# Editing a minibinder against a DUF1684 protein

The surface this binder covers is a patch of aromatic side chains bordered by charged ones, spread over the helices, strands and loops of a DUF1684 domain-containing protein from unclassified Candidatus Bathyarchaeota. All complexes here are modeled, and all binding outcomes are predictions drawn from them.

Target: MSKDEVQSVLHWREEKDQAFKGHFASPIPENMRGQFSGLNYYPVNPSYRLLCRLNKYPNPASVMMMTSTGEEREYLKVGHFSFIIGGKTHTLHAYKDLRQEASEKESLFIPFRDSTSGIETYEASRYLEIEETKEGEFLVDFNKAYNPFCAYTDTYSCPLPPRENWLEVEIKAGERKYIE

Starting binder, 93 residues: GEEEEEEEEELSKYAPPWMRQQILSIRSAIKKKLMKKFGVEDDEEIDKWLSKQFNKQFKEYSEQKKSGTPTKTSEEFEKELYENFKEFLKERQ

Modelled complex:
Amino acid sequence: MSKDEVQSVLHWREEKDQAFKGHFASPIPENMRGQFSGLNYYPVNPSYRLLCRLNKYPNPASVMMMTSTGEEREYLKVGHFSFIIGGKTHTLHAYKDLRQEASEKESLFIPFRDSTSGIETYEASRYLEIEETKEGEFLVDFNKAYNPFCAYTDTYSCPLPPRENWLEVEIKAGERKYIE
Amino acid sequence: GEEEEEEEEELSKYAPPWMRQQILSIRSAIKKKLMKKFGVEDDEEIDKWLSKQFNKQFKEYSEQKKSGTPTKTSEEFEKELYENFKEFLKERQ
Repeated sequence: MSKDEVQSVLHWREEKDQAFKGHFASPIPENMRGQFSGLNYYPVNPSYRLLCRLNKYPNPASVMMMTSTGEEREYLKVGHFSFIIGGKTHTLHAYKDLRQEASEKESLFIPFRDSTSGIETYEASRYLEIEETKEGEFLVDFNKAYNPFCAYTDTYSCPLPPRENWLEVEIKAGERKYIE
Repeated sequence: GEEEEEEEEELSKYAPPWMRQQILSIRSAIKKKLMKKFGVEDDEEIDKWLSKQFNKQFKEYSEQKKSGTPTKTSEEFEKELYENFKEFLKERQ
């Protein structure tokens, strides 16, 4: 990663901290926002910024994903990414939220767990929201992995990662467990 | 075309990815409320209209933060959505 790419991630984190403290839709309980001092992150690590091609499923299936409140939410399972970490191949399946409006910029949703879950990172899941690059590739950047809103206030309904997205590796990048 | 592309780029600049799942849930809930209140059936144009309203709100929030002006509450935003939805329905006829 270039210096500019690292600084872009750091700027994005700073903007997120400001929004968490002051945005009307912040997941931080209103009575705790005055005390909010920032989110916790791993250092930016170039090894977790991966340029991947989507392995598309020829006939994507609609699936019902369980949420933290016991509700189910419909997603389109569009394909998977394969990548190497620590000399081993790992796979993550990518989903499309069917409530996304057609004229909006398309992004793929990747809920996942890894071996840091419940230790250094949020127990239930972290998320990626990724966009296609100009050449049909996606930037799978775990430095931008983020906590679901239910990590901050448990009344939110948040998709849980299917078992096929439970990685058997530590992803020491992105957002860490929130403490306060 | 080009106006639509510029509008999409501008709106995506203000809609942070880490809010996306929650915003889609809120938008879906509001859509159901609007359809029930005004007696209308589901339509892809309603989805497009709502998307524009939410992206406009995020843009306004970002601009108001930079300038230090008071930001709109979620209650104020929903009230405006109800009023503006009446106009949207009239123009569709």

Each design is made from the best so far, called the parent. Residues belong to the binder unless marked as the target's.

## Trp18→Gln/Glu44→Tyr

Loop residue Trp18 nestles among target Trp12, Lys16, Ala19, Phe20, Tyr146 and Phe149; Glu44, in helix 3, has no steady contact. True or false: this pair weakens predicted binding?

True, and the parent stays. The model cannot place the binder with confidence. Losing the large ring is the likely cause, though the edits are not separated.

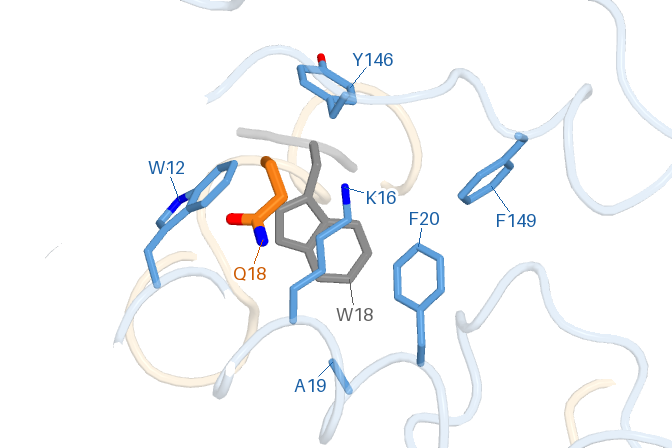
Trp18→Gln, old side chain gray and new orange, with target residues including Trp12, Phe20 and Phe149 in blue. In every panel, a dashed line is a polar contact in that particular model; the description keeps to bonds found in a majority of the models.

## Gln22→Glu/Ser25→Asp

In helix 2, Gln22 rests on target Phe149 and Ser25 grazes target Arg73. With both made acidic, how does binding compare?

It is predicted to be better, and both edits carry forward. Glu22 lies against target Phe149 and Tyr156, while Asp25 forms salt bridges with target Arg73 and Arg99. Complementary charge probably helps the pair.

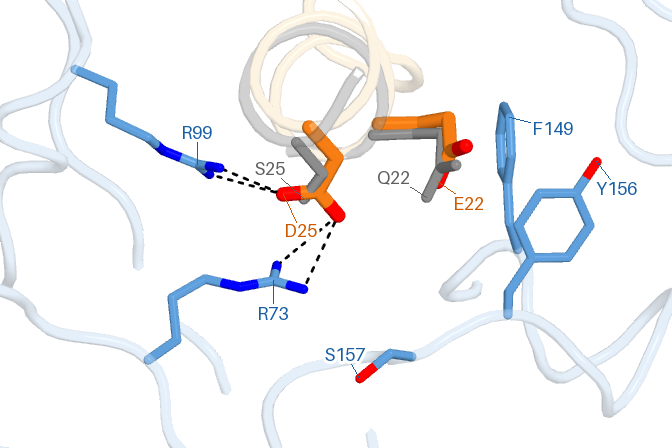
Gln22→Glu/Ser25→Asp with target Arg73, Arg99, Phe149 and Tyr156.

## Ile26→Val

Ile26, in helix 2, just brushes target Ala25. Does valine help, hurt or do nothing?

It hurts predicted binding. Val26 meets target Phe149, but Gln21 loses its hydrogen bond to target Glu129 and Arg27 its bonds to target Arg99 and Glu104, which may outweigh the gains.

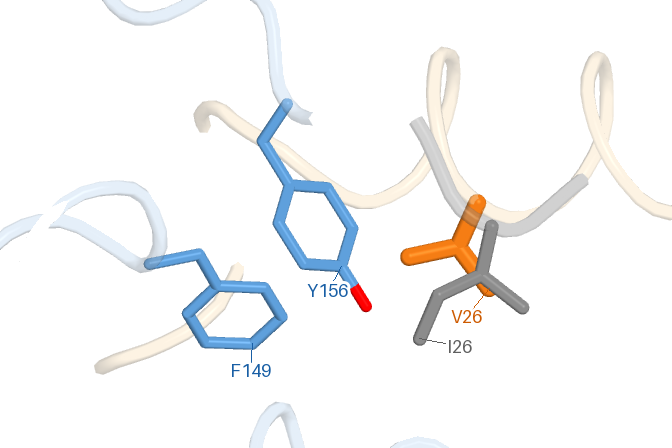
Ile26→Val near target Phe149 and Tyr156, with the old binder laid onto the new pose.

## Met19→Leu/Arg27→Lys

Loop residue Met19 touches target His23, Ala25 and Phe149. Arg27, in helix 2, bonds to target Glu104 and the backbone of target Arg99. Are these conservative swaps an improvement or a liability?

A predicted liability. Leu19 loses target His23, and Lys27 holds nothing steadily. Lysine keeps the charge but perhaps cannot bridge two partners as arginine does; either edit could be responsible.

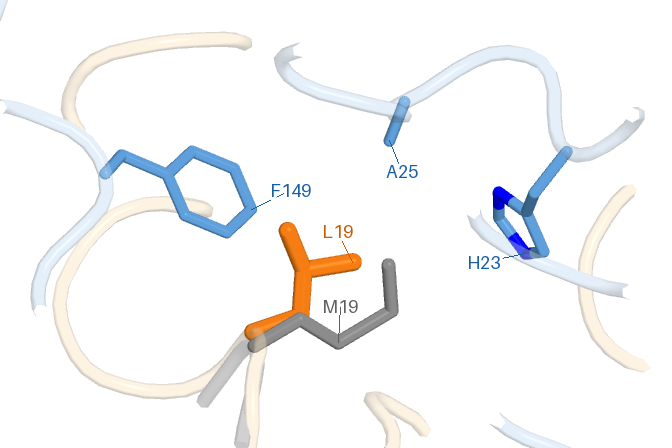
Met19→Leu with target His23, Ala25 and Phe149.

## Gln21→His

Gln21, in helix 2, hydrogen-bonds to target Tyr75 and Glu129 and leans on target Phe109. What does histidine do to affinity?

It reduces predicted affinity. His21 keeps target Tyr75 and Phe109 and adds target Pro159, but its missing bond to target Glu129 may be costly.

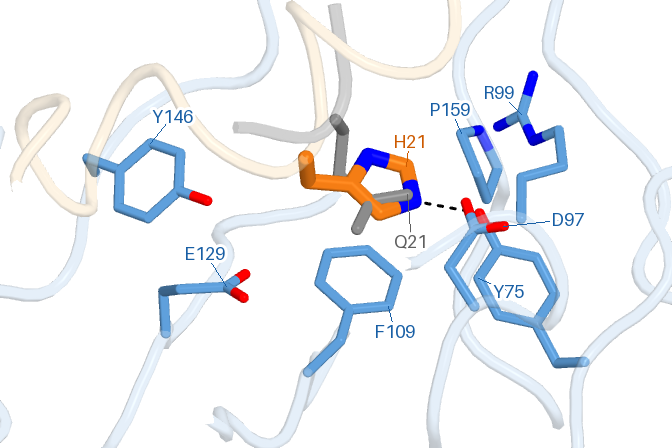
Gln21→His with target Tyr75, Phe109, Glu129 and Pro159.

## Trp18→Phe/Gln21→His

The parent still has Trp18 among the target's aromatics and Gln21 bonded to target Tyr75 and Glu129. True or false: histidine with a smaller ring at 18 weakens binding?

False: predicted binding strengthens, and this becomes the parent. The pose shifts, setting Phe18 against target Ala19, His23, Ala25 and Phe149, and Pro17 against target Trp12, Glu15 and Lys16. His21 now makes a backbone hydrogen bond with target Glu129. Since histidine alone hurts, the smaller ring plausibly permits a pose that suits it.

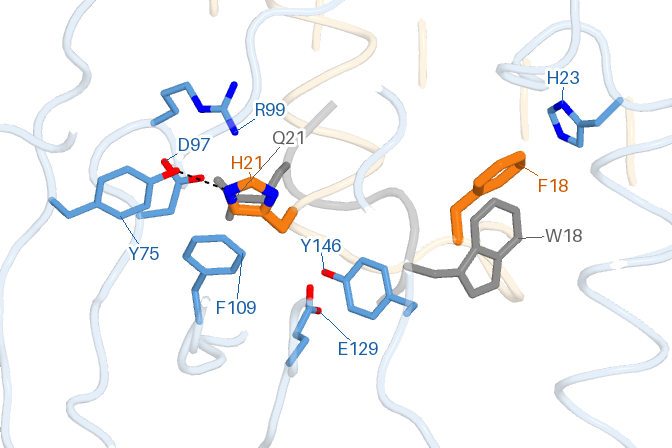
Trp18→Phe/Gln21→His with target His23, Tyr75 and Glu129.

## Gln57→Leu

Gln57, in helix 3, lies against target Phe24. With leucine there, how does the binder compare?

It is expected to bind comparably, so the parent stays. Leu57 only skims that ring, so its extra hydrophobicity apparently goes unused.

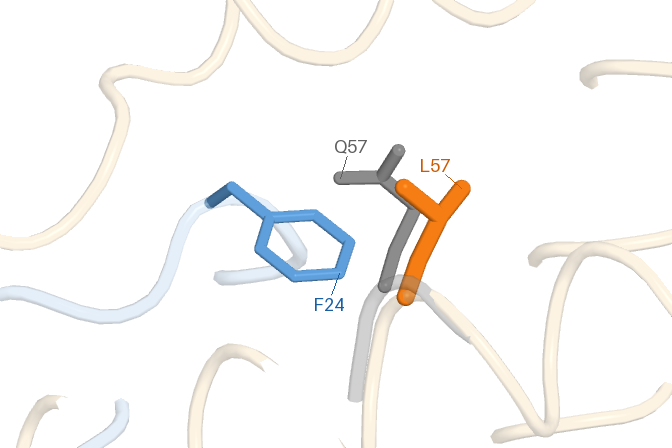
Gln57→Leu with target Phe24.

## Phe18→Ile

Phe18 sits against target Ala19, His23, Ala25 and Phe149. Is isoleucine helpful, harmful or neutral?

Very harmful to predicted binding. Ile18 keeps those neighbors and adds target Phe20, but Glu22 loses a salt bridge to target Lys16. A branched chain may seat the loop less well than a flat ring.

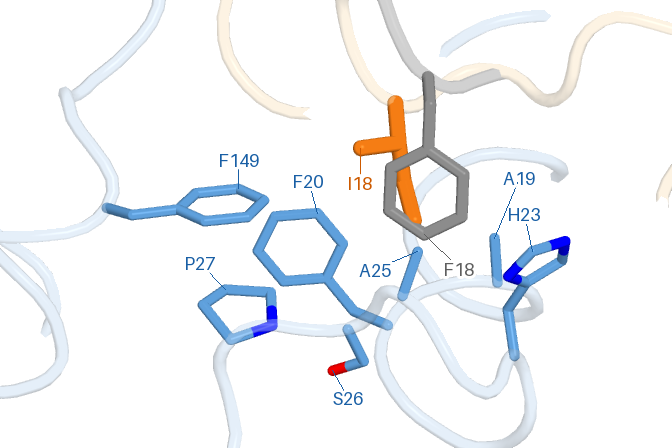
Phe18→Ile with target Ala19, Phe20, His23 and Phe149.

## Glu22→Gln

Glu22 pairs with target Lys16 and touches target Tyr146 and Phe149. Is the amide an improvement or a liability?

A large predicted liability. Gln22 contacts target Phe149 and Tyr156, the salt bridge disappears and the pose shifts. The side chains are similar in size, which points to charge as the anchor.

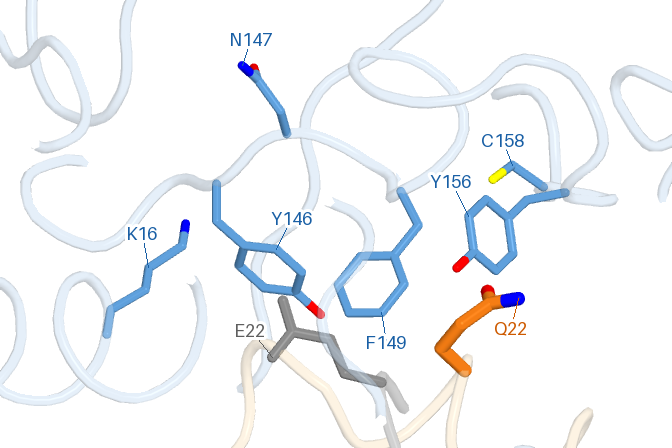
Glu22→Gln with target Lys16, Tyr146, Phe149 and Tyr156.

## His21→Gln/Ser74→Asn

His21 contacts target Tyr75, Asp97, Phe109, Glu129 and Pro159. Ser74, in helix 4, hydrogen-bonds to target Arg33 and the backbone of target Phe24. What happens to affinity when both change?

Predicted affinity falls sharply. Gln21 gives up target Asp97 and Pro159, and Asn74 loses target Arg33. Either loss could matter.

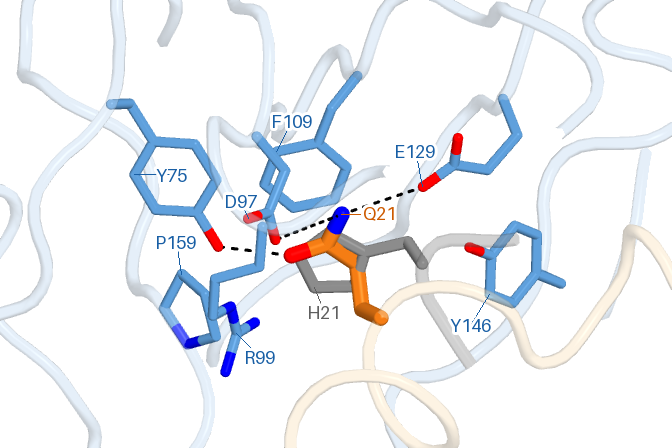
His21→Gln with target Tyr75, Asp97, Glu129 and Pro159.

## Glu22→Ile/Phe77→Leu

Glu22 holds target Lys16, while Phe77, in helix 4, touches target Phe24. True or false: these edits weaken binding?

True, and the predicted loss is large. Leu77 still meets target Phe24, but Ile22 retains only target Phe149. The lost charge is again suspect, though leucine may contribute.

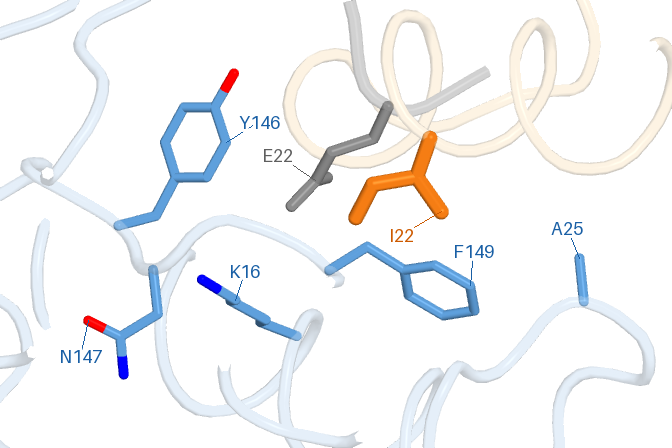
Glu22→Ile with target Lys16, Tyr146 and Phe149.

## Glu4→Leu

Glu4, in a loop near the binder's start, has no lasting target contact. How does the leucine version compare?

It is predicted to bind worse. Leu4 finds no partner either. Pro17 loses contacts, but nothing at the edited site explains the result.

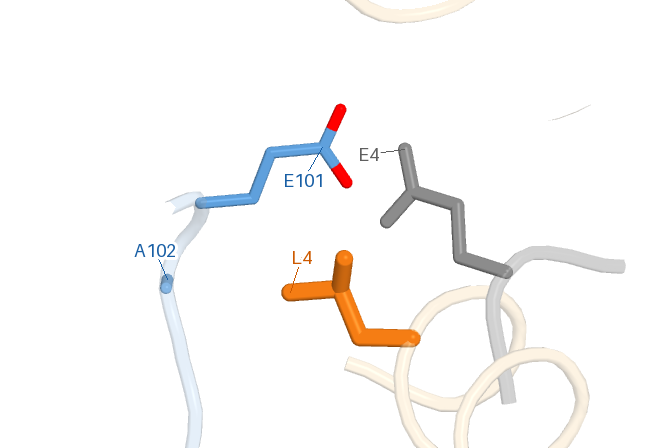
Glu4→Leu with target Glu101 and Ala102, the old binder laid onto the new pose.

## His21→Gln/Glu22→Gln

His21 lies against target Tyr75 and Phe109, and Glu22 pairs with target Lys16. Does restoring both glutamines help, hurt or do nothing?

It hurts predicted binding. The pose shifts, Gln22 lacks the salt bridge, and Gln21 bonds to target Tyr75 and Glu129. The drop is smaller than with Glu22→Gln alone, suggesting that these positions depend on each other.

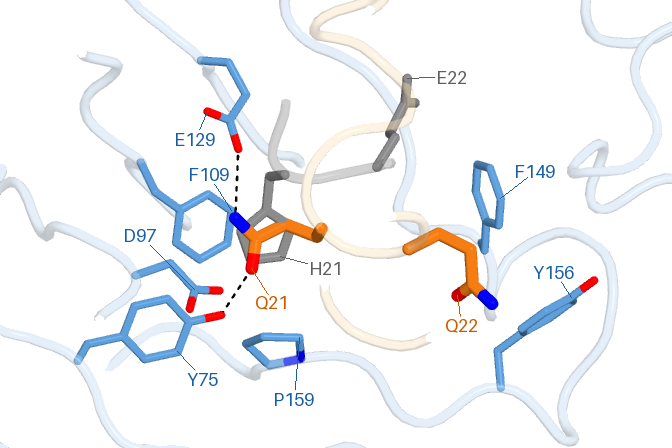
His21→Gln/Glu22→Gln with target Tyr75, Glu129, Phe149 and Tyr156.

## Glu75→Arg

Glu75, in helix 4, lightly brushes target Glu30. Is reversing its charge an improvement or a liability?

A liability, the model predicts. Despite the opposite charges, Arg75 forms no steady contact. Phe58 and Tyr61 both leave target Phe24, which may explain the decline.

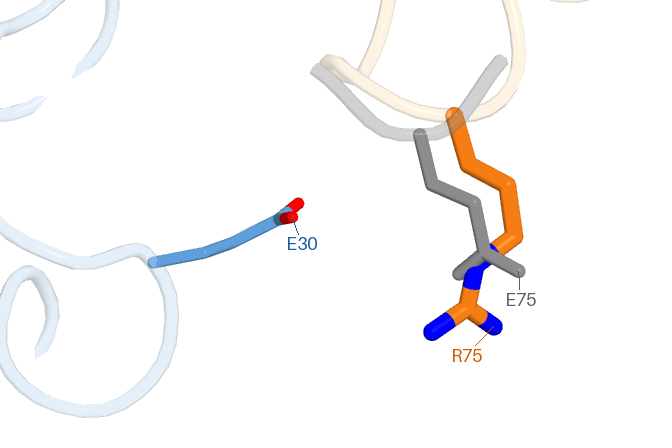
Glu75→Arg with target Glu30.

## Glu8→Asp/Tyr61→Val

Loop residue Glu8 grazes target Ser103, and Tyr61, in helix 3, covers target His23 and Phe24. What do shorter side chains do to affinity?

They greatly reduce computed affinity. Asp8 keeps the glancing contact, whereas Val61 no longer reaches target His23. The missing ring is the likelier cause, though it is not tested alone.

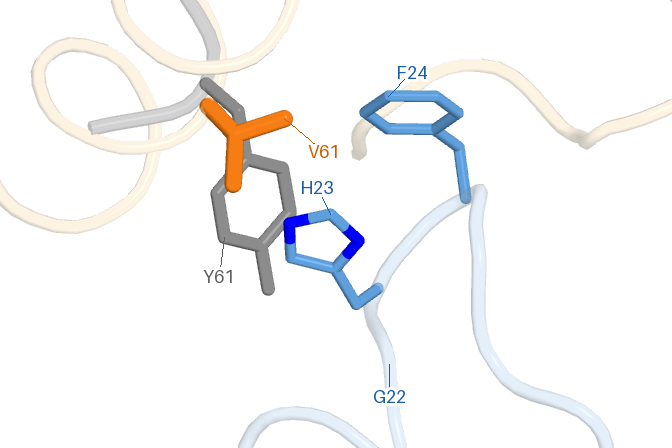
Tyr61→Val with target Gly22, His23 and Phe24.

## Arg20→Ser

Arg20, at the start of helix 2, touches target Gln100 and makes a backbone hydrogen bond with target Glu129. True or false: serine weakens binding?

False: predicted binding improves, and this becomes the parent. Ser20 keeps the backbone bond and adds a side-chain bond to target Glu129. Its short hydroxyl seems better placed for that carboxylate than arginine's distant charge.

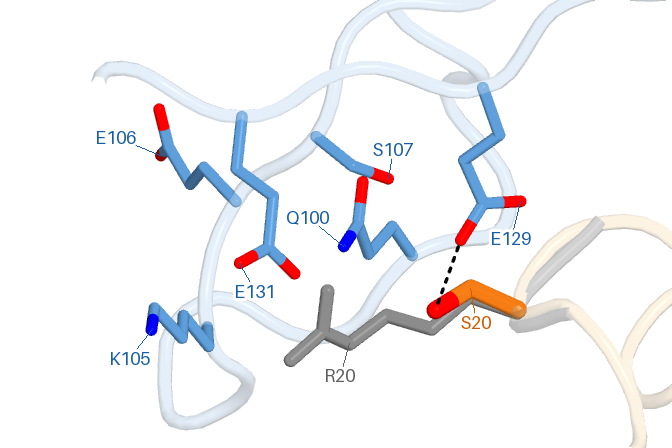
Arg20→Ser with target Gln100, Ser107 and Glu129.

## Pro17→Ala

Loop residue Pro17 rests on target Glu15, Lys16 and Ala19, its backbone bonded to target Trp12. How does alanine compare?

It is predicted to bind about as well, and the parent stays. Ala17 only skims those residues, so proline's contacts may reflect a favorable pose more than they create it.

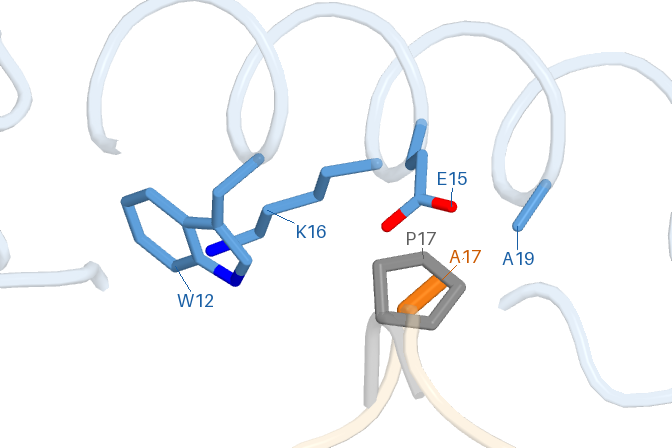
Pro17→Ala with target Trp12, Glu15, Lys16 and Ala19.

## Trp18→Phe/Arg20→Ser/Gln21→His/Gln22→Glu/Ser25→Asp

The best design carries these five edits. It is predicted to bind far better than the start, with a confidently modeled interface.

Final binder: GEEEEEEEEELSKYAPPFMSHEILDIRSAIKKKLMKKFGVEDDEEIDKWLSKQFNKQFKEYSEQKKSGTPTKTSEEFEKELYENFKEFLKERQ

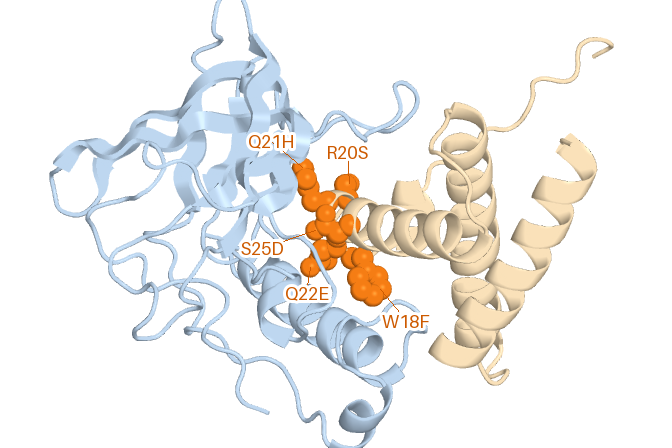
The final complex, target pale blue and binder pale orange, with changed side chains as orange spheres.

## What this target wants

The predictions favor an interface centered on positions 18 to 25. Phenylalanine at 18, beside target His23 and Phe149, works together with histidine at 21, while serine at 20 bonds to target Glu129. Glutamate at 22 pairs with target Lys16, and aspartate at 25, never tested alone, meets target Arg73 and Arg99. Farther along, Phe58, Tyr61 and Phe77 gather around target Phe24, and Ser74 bonds to its backbone.

The predictions disfavor removing the ring at 18 or the charge at 22, shortening Ile26, and the peripheral edits Glu4→Leu and Glu75→Arg. Paired edits also argue, less directly, for keeping Met19, Arg27, Tyr61 and Ser74.